Q: The target is Cystatin-A/B from Mytilus galloprovincialis: MMCGGLGNIVDADDDVKVLVEQVRRHLLTGAVNEKTGKNYGKLAALKYGTQVVAGTNYFVKVKSDDGSILHLRIYQPLPHTNQPAELHSVQENKSEEETLTYF

The starting binder is: SLEEPIFEYYLRKFNSGRATSADRLGLGNIGVEAEPPPGASPEERRRFYRERARALARAYAEAYERARAQ

Structure prediction before any mutation:
């Protein structure tokens, strides 16, 4: 199988929910709302997929407390570096039924 | 090489029972089984996790080399 492709999409588990909360915490003071011009509150992870890059890209479907659906691309650097995850991209105005895709 | 520190990270993680759903998904994405067979002996489980940690580490190191070459 070729590295770098988006793999299977699965329901979010507790580990991915923790990752989203960590990134959200860093991003609520700046990046998600800066990227979108919005004031999103708590984000709940619903589904995700991963991609092997020089680290791991997480593609995460999240739901805001106002019911908005977003798709996030979160980059986690290589694990031995102990570097924090970074929000790289946000897609807004998604439907809950809409499939996560590579972006 | 970059492979060895990544391998050591995953080997420790798997041997301590701390594999996550993302780790298992990553193993599936590279085409290998994420769980040892039912009834595997302790030695078989250790070998399984060592091989899986190596496979993940190679995949990450190869992806790093590709990104660096771009």
């Amino acid at each position: 199988m070729m590295c770098g492709g988006l793999g299977n999409i699965v329901d979010a588990d507790d580990d991915v929910k923790v990752l989203v909360e960590q990134v959200r915490r860093h991003l609520l003071t700046g990046a998600v709302n800066e990227k979108t011009g919005k004031n999103y509150g708590k984000l709940a992870a619903l589904k995700y997929g991963t991609q092997v890059v020089a680290g791991t890209n997480y593609f995460v479907k999240v739901k805001s407390d106002d019911g908005s659906i977003l798709h996030l691309r979160i980059y986690q650097p290589l694990p031995h570096t102990n570097q924090p995850a970074e929000l790289h991209s946000v897609q807004e105005n998604k439907s809950e039924e809409e499939t996560l895709t590579y972006f | 090489s970059l492979e060895e520190p990544i391998f050591e990270y995953y080997l420790r993680k798997f041997n301590s029972g701390r594999a996550t759903s993302a780790d298992r998904l990553g193993l599936g994405n590279i085409g290998v089984e994420a769980e040892p067979p039912p009834g595997a002996s302790p030695e078989e489980r250790r070998r399984f996790y060592r091989e899986r940690a190596r496979a993940l580490a190679r995949a990450y190191a190869e992806a790093y080399e590709r990104a660096r070459a771009q």

A: Every structure and outcome here is a computed prediction, with no experimental confirmation.

Q: The first trial swaps Y to W at position 10 and A to K at position 63. In the starting binder, our initial reference, Y10 touches target P79 and A63 touches target V52 and V53. Does this raise, lower or preserve predicted binding?

A: It lowers it. The variant cannot be placed reliably on the target, and neither swap can be blamed alone.

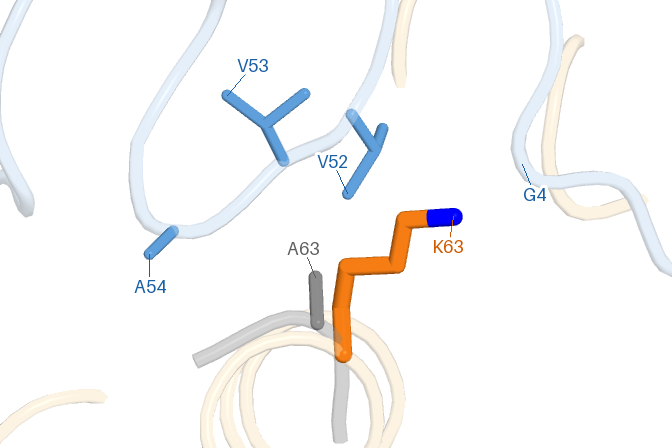
A to K at position 63, with the old side chain gray, the new one orange and target G4, V52, V53 and A54 blue. These views use one predicted model apiece and draw its polar contacts as dashes; the text follows the consensus of the predictions, so the two can differ.

Q: Next come A to N at position 59, which grazes target V52, and A to Q at position 63, against target V52 and V53. Do they reduce predicted affinity?

A: Yes, it seems to decrease. No dependable bound arrangement emerges to explain why.

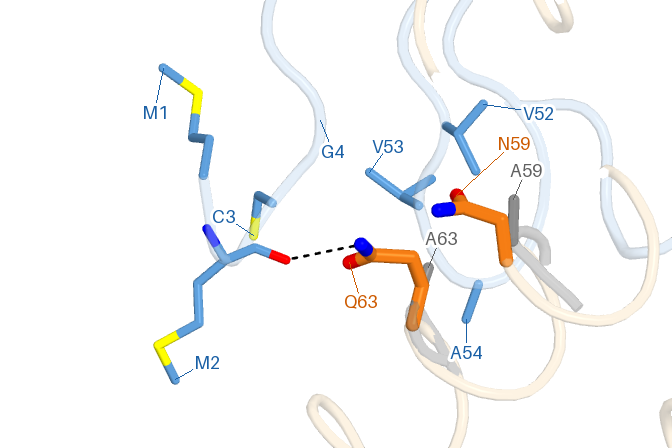
A to N at position 59 and A to Q at position 63, with target M1 to G4 and V52 to A54.

Q: Take G to N at position 26, in helix 2, with A to H at position 63, in helix 3. The glycine only brushes target T50, while the alanine rests on target V52 and V53. Is the prediction favourable or unfavourable?

A: Strongly favourable, and this becomes the reference. Binder N26 hydrogen-bonds to target T50 and T56 and touches V52. Binder H63 keeps both valine contacts and adds a hydrogen bond to the target's V52 backbone. Both probably help by reaching polar groups the smaller residues could not, though this trial cannot divide the credit.

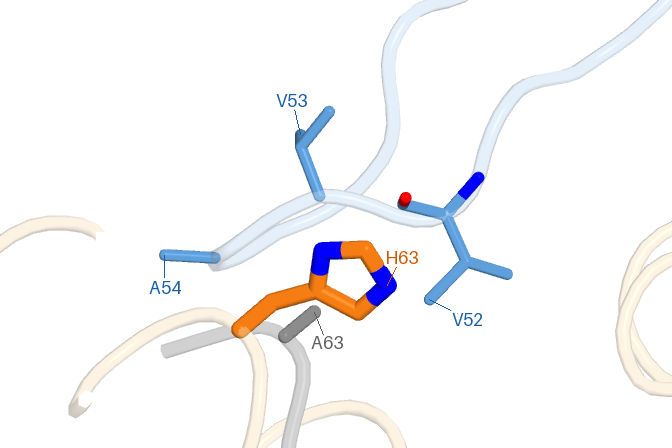
A to H at position 63, with target V52, V53 and A54.

Q: Now L to F at position 25 and N to D at position 26. The leucine lies against target N8, V10, Y48 and T50, and the asparagine bonds to target T50 and T56. Is the predicted effect beneficial, detrimental or neutral?

A: Highly detrimental, with no trustworthy placement. The ring may crowd the surface, or the charge may be costly to bury.

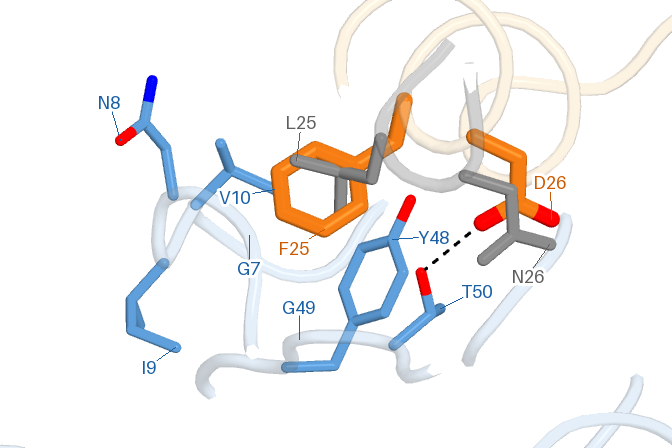
L to F at position 25 and N to D at position 26, with target N8, V10, Y48 and T50.

Q: What happens to predicted binding with I to Y at position 6 and S to Y at position 21? The isoleucine touches target L78 and H80, and the serine has a backbone hydrogen bond with target D13.

A: It falls sharply. Binder Y6 keeps its neighbours and adds a bond to target H80, but binder Y21 trades the D13 bond for contact with target V10. Binder Y10, A22 and L25 also lose contacts, suggesting that the added bulk shifts the fit.

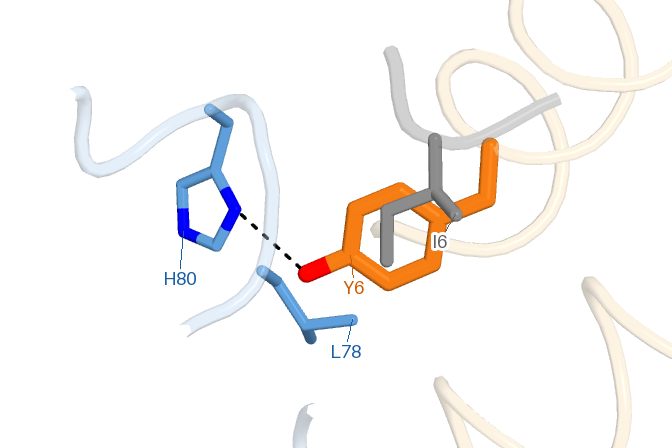
I to Y at position 6, with target L78 and H80.

Q: Does E to V at position 35, a loop site without lasting target contact, reduce predicted affinity?

A: No, it seems steady, and the reference stays. Valine also finds no regular partner, which probably explains this, although binder S21 loses its backbone bond with target D13.

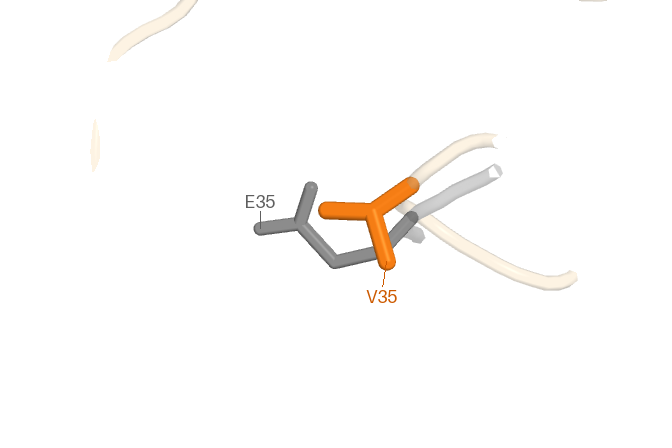
E to V at position 35, with no target residue near enough to draw.

Q: Binder N29 hydrogen-bonds to the backbone and side chain of target T50. Is N to S at position 29 favourable or unfavourable for modelled binding?

A: Very unfavourable. Serine loses those bonds and only skims target M2 and V52, while binder I30 comes away from V52. Serine is probably too short to replace the amide, which can donate and accept hydrogen bonds farther from the helix.

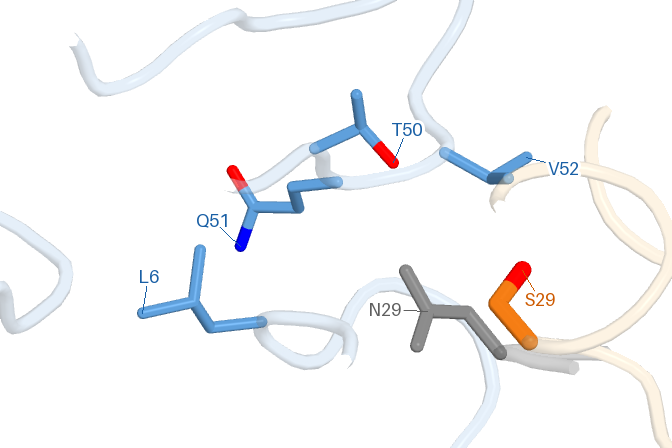
N to S at position 29, with target L6, T50, Q51 and V52.

Q: Consider Y to R at position 60 and Y to P at position 64. Binder Y60 touches target V52, G55 and L78 and bonds to T56, while binder Y64 meets target A54. Which label fits the prediction?

A: Detrimental, by a wide margin, and the bound position is uncertain. Proline may disrupt helix 3, and arginine may be too polar for its surroundings.

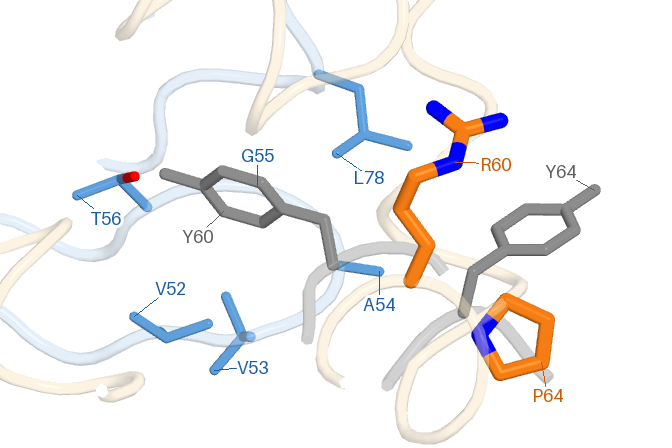
Y to R at position 60 and Y to P at position 64, laid onto the reference pose, with target V52 to T56 and L78.

Q: Another trial pairs N to F at position 26, the partner of target T50 and T56, with Y to L at position 64, against target A54. Does predicted binding rise, fall or hold?

A: It falls steeply, with no reliable complex. Phenylalanine cannot make the asparagine's hydrogen bonds, a plausible cause, but the other swap may contribute.

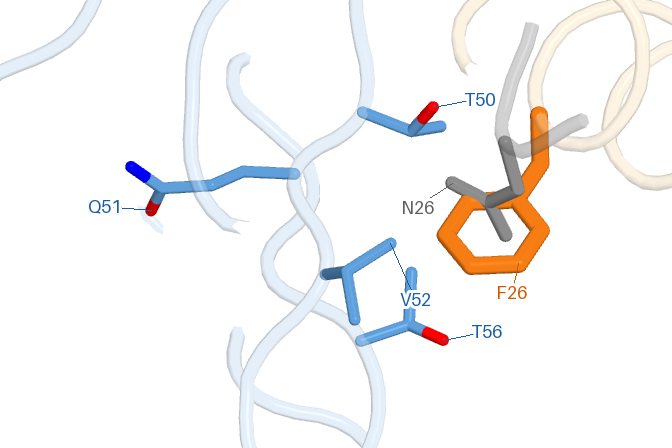
N to F at position 26, with target T50, Q51, V52 and T56.

Q: Does L to W at position 25, where leucine meets target N8, V10, Y48 and T50, reduce expected affinity?

A: Yes, it seems to drop greatly, and the binder finds no convincing seat. This lone swap suggests that the site has too little room for a large, rigid ring.

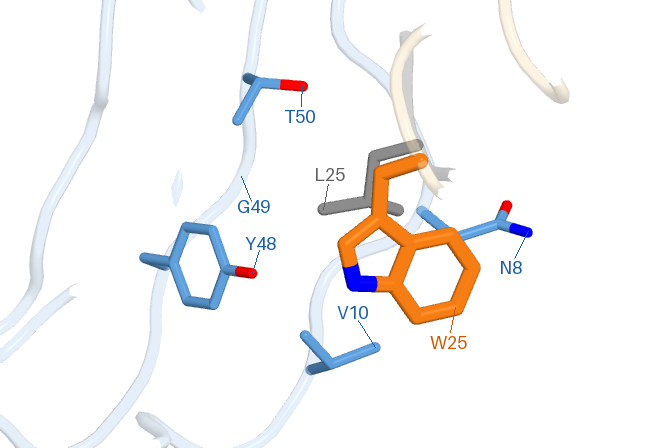
L to W at position 25, with target N8, V10, Y48, G49 and T50.

Q: How about Y to M at position 60, replacing the tyrosine that touches target V52, G55 and L78 and bonds to T56? Favourable or unfavourable?

A: Favourable in the prediction, so M60 joins N26 and H63 in the reference. Methionine keeps target G55 and L78 but gives up V52 and the T56 bond. Binder L2 also loses target H80, and binder S21 its backbone bond with target D13. These contacts do not explain the gain; perhaps a flexible, nonpolar chain fits more comfortably.

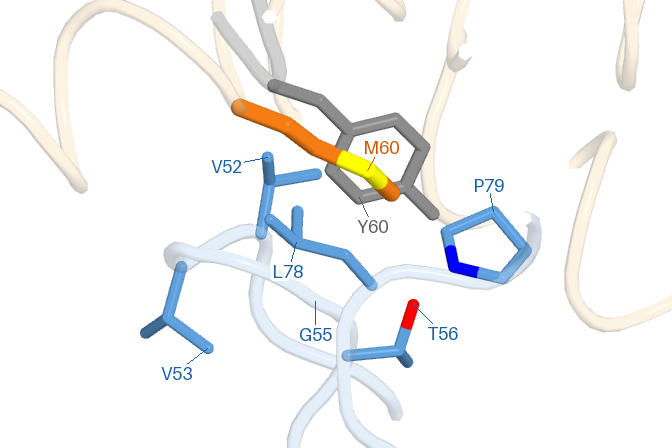
Y to M at position 60, with target V52, G55, T56 and L78.

Q: N to G at position 26 removes the side chain that bonds to target T50 and T56 and touches V52. Is that predicted to be beneficial, detrimental or neutral?

A: Detrimental. Glycine makes only glancing contact with target T50 and V52. This isolates a contribution from binder N26, probably through its hydrogen bonds, though glycine may also loosen the helix.

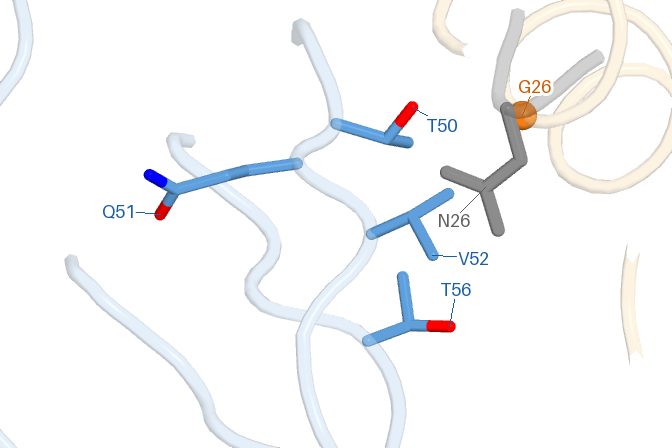
N to G at position 26, with target T50, Q51, V52 and T56.

Q: Next are L to F at position 25, against target N8, V10, Y48 and T50, and H to F at position 63, where histidine touches target V52 to A54 and bonds to the V52 backbone. Which way does predicted binding move?

A: Far down, leaving the binder's placement unresolved. Crowding at position 25 would match the earlier aromatic swaps there, and F63 lacks histidine's hydrogen-bonding nitrogens. Either could be responsible.

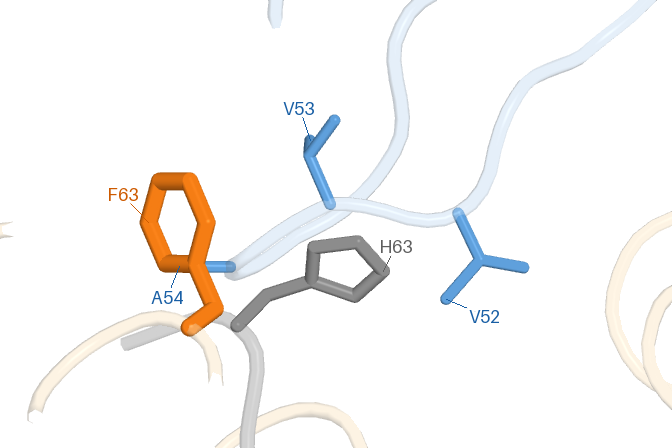
H to F at position 63, laid onto the reference pose, with target V52, V53 and A54.

Q: Binder L2 touches target L78, and binder A59 scarcely reaches target V52. Do L to I at position 2 and A to G at position 59 reduce modelled affinity?

A: No, it seems about level, and neither swap is kept. Binder I2 touches target L78 and H80, binder I6 loses H80, and binder G59 stays marginal. The small packing changes may cancel out.

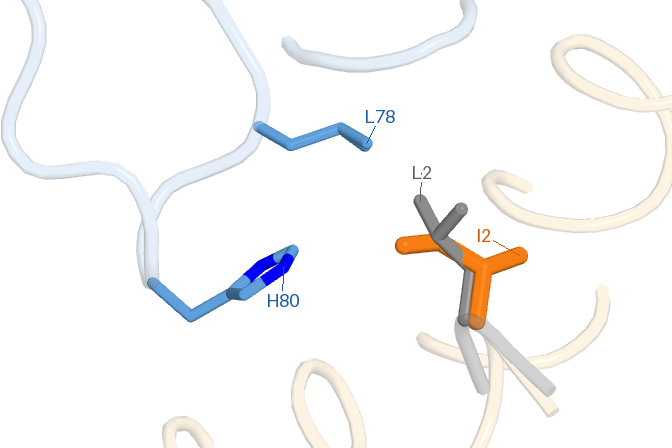
L to I at position 2, with target L78 and H80.

Q: Is Y to F at position 9, whose ring leans on target P79, favourable or unfavourable for predicted binding?

A: Neither; it looks neutral, so the reference keeps Y9. Phenylalanine touches target P79 and H80, suggesting that the hydroxyl matters little.

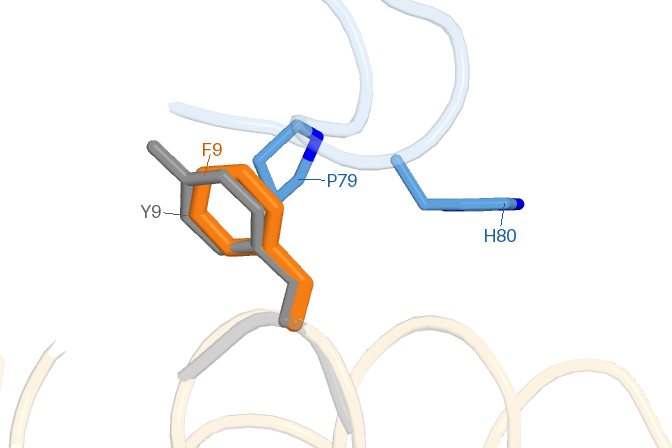
Y to F at position 9, with target P79 and H80.

Q: Binder A22 nestles against target Y48 and Y58 and makes a backbone hydrogen bond to Y48. How would you label the predicted effect of A to Q at position 22?

A: Strongly detrimental. Glutamine touches and bonds to target T50, but the contacts with both tyrosines disappear. The longer polar chain probably cannot sit as closely against those rings.

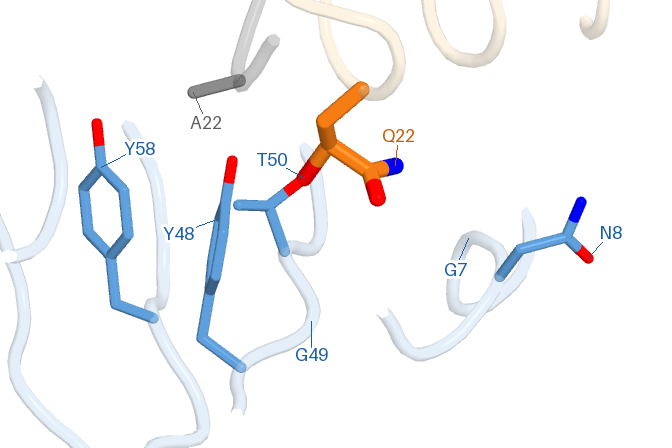
A to Q at position 22, with target N8, Y48, T50 and Y58.

Q: Take A to W at position 22, beside target Y48 and Y58, with H to N at position 63, on target V52 to A54. Do they raise, lower or preserve predicted binding?

A: They lower it. Binder W22 keeps the backbone bond to target Y48 but no longer packs against it, instead touching D15, V16, L19 and Y58 and bonding to Y58. Binder N63 bonds to the backbones of target V52 and V53 but packs only against V53. Lost packing may outweigh the new contacts, though the swaps cannot be separated.

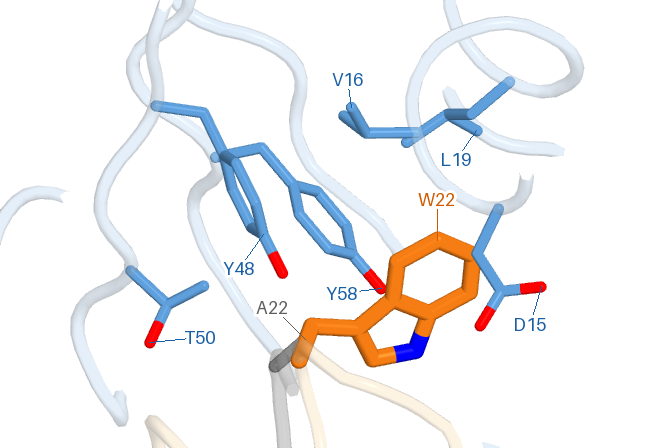
A to W at position 22, with target D15, V16, L19, Y48 and Y58.

Q: Which design comes out best overall?

A: The one carrying G to N at position 26, Y to M at position 60 and A to H at position 63. It is predicted to bind far better than the start, with a confidently modelled interface: SLEEPIFEYYLRKFNSGRATSADRLNLGNIGVEAEPPPGASPEERRRFYRERARALARAMAEHYERARAQ

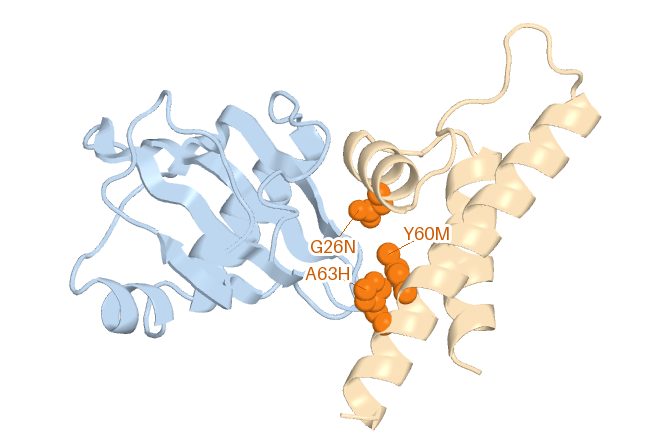
The whole final complex, with the target pale blue, the binder pale orange and side chains that differ from the start as orange spheres.

Q: What does this target want from a binder?

A: The predictions favour a close fit of binder helix 2 against the target's strands. That means a small alanine at 22 against target Y48 and Y58, leucine at 25 by target V10 and Y48, and asparagines at 26 and 29 bonding to target T50, with N26 also reaching T56.

In helix 3, they favour methionine at 60 against target G55 and L78. Histidine at 63 offers both packing and a backbone bond around target V52, although its effect is never isolated. Helix 1 covers target L78 to H80 with nonpolar and aromatic side chains, and tolerates conservative swaps at 2 and 9.

The predictions argue against bulky rings at 25, longer side chains at 22 and shortening either asparagine. Extra hydrogen bonds appear to be a poor bargain when they displace existing packing.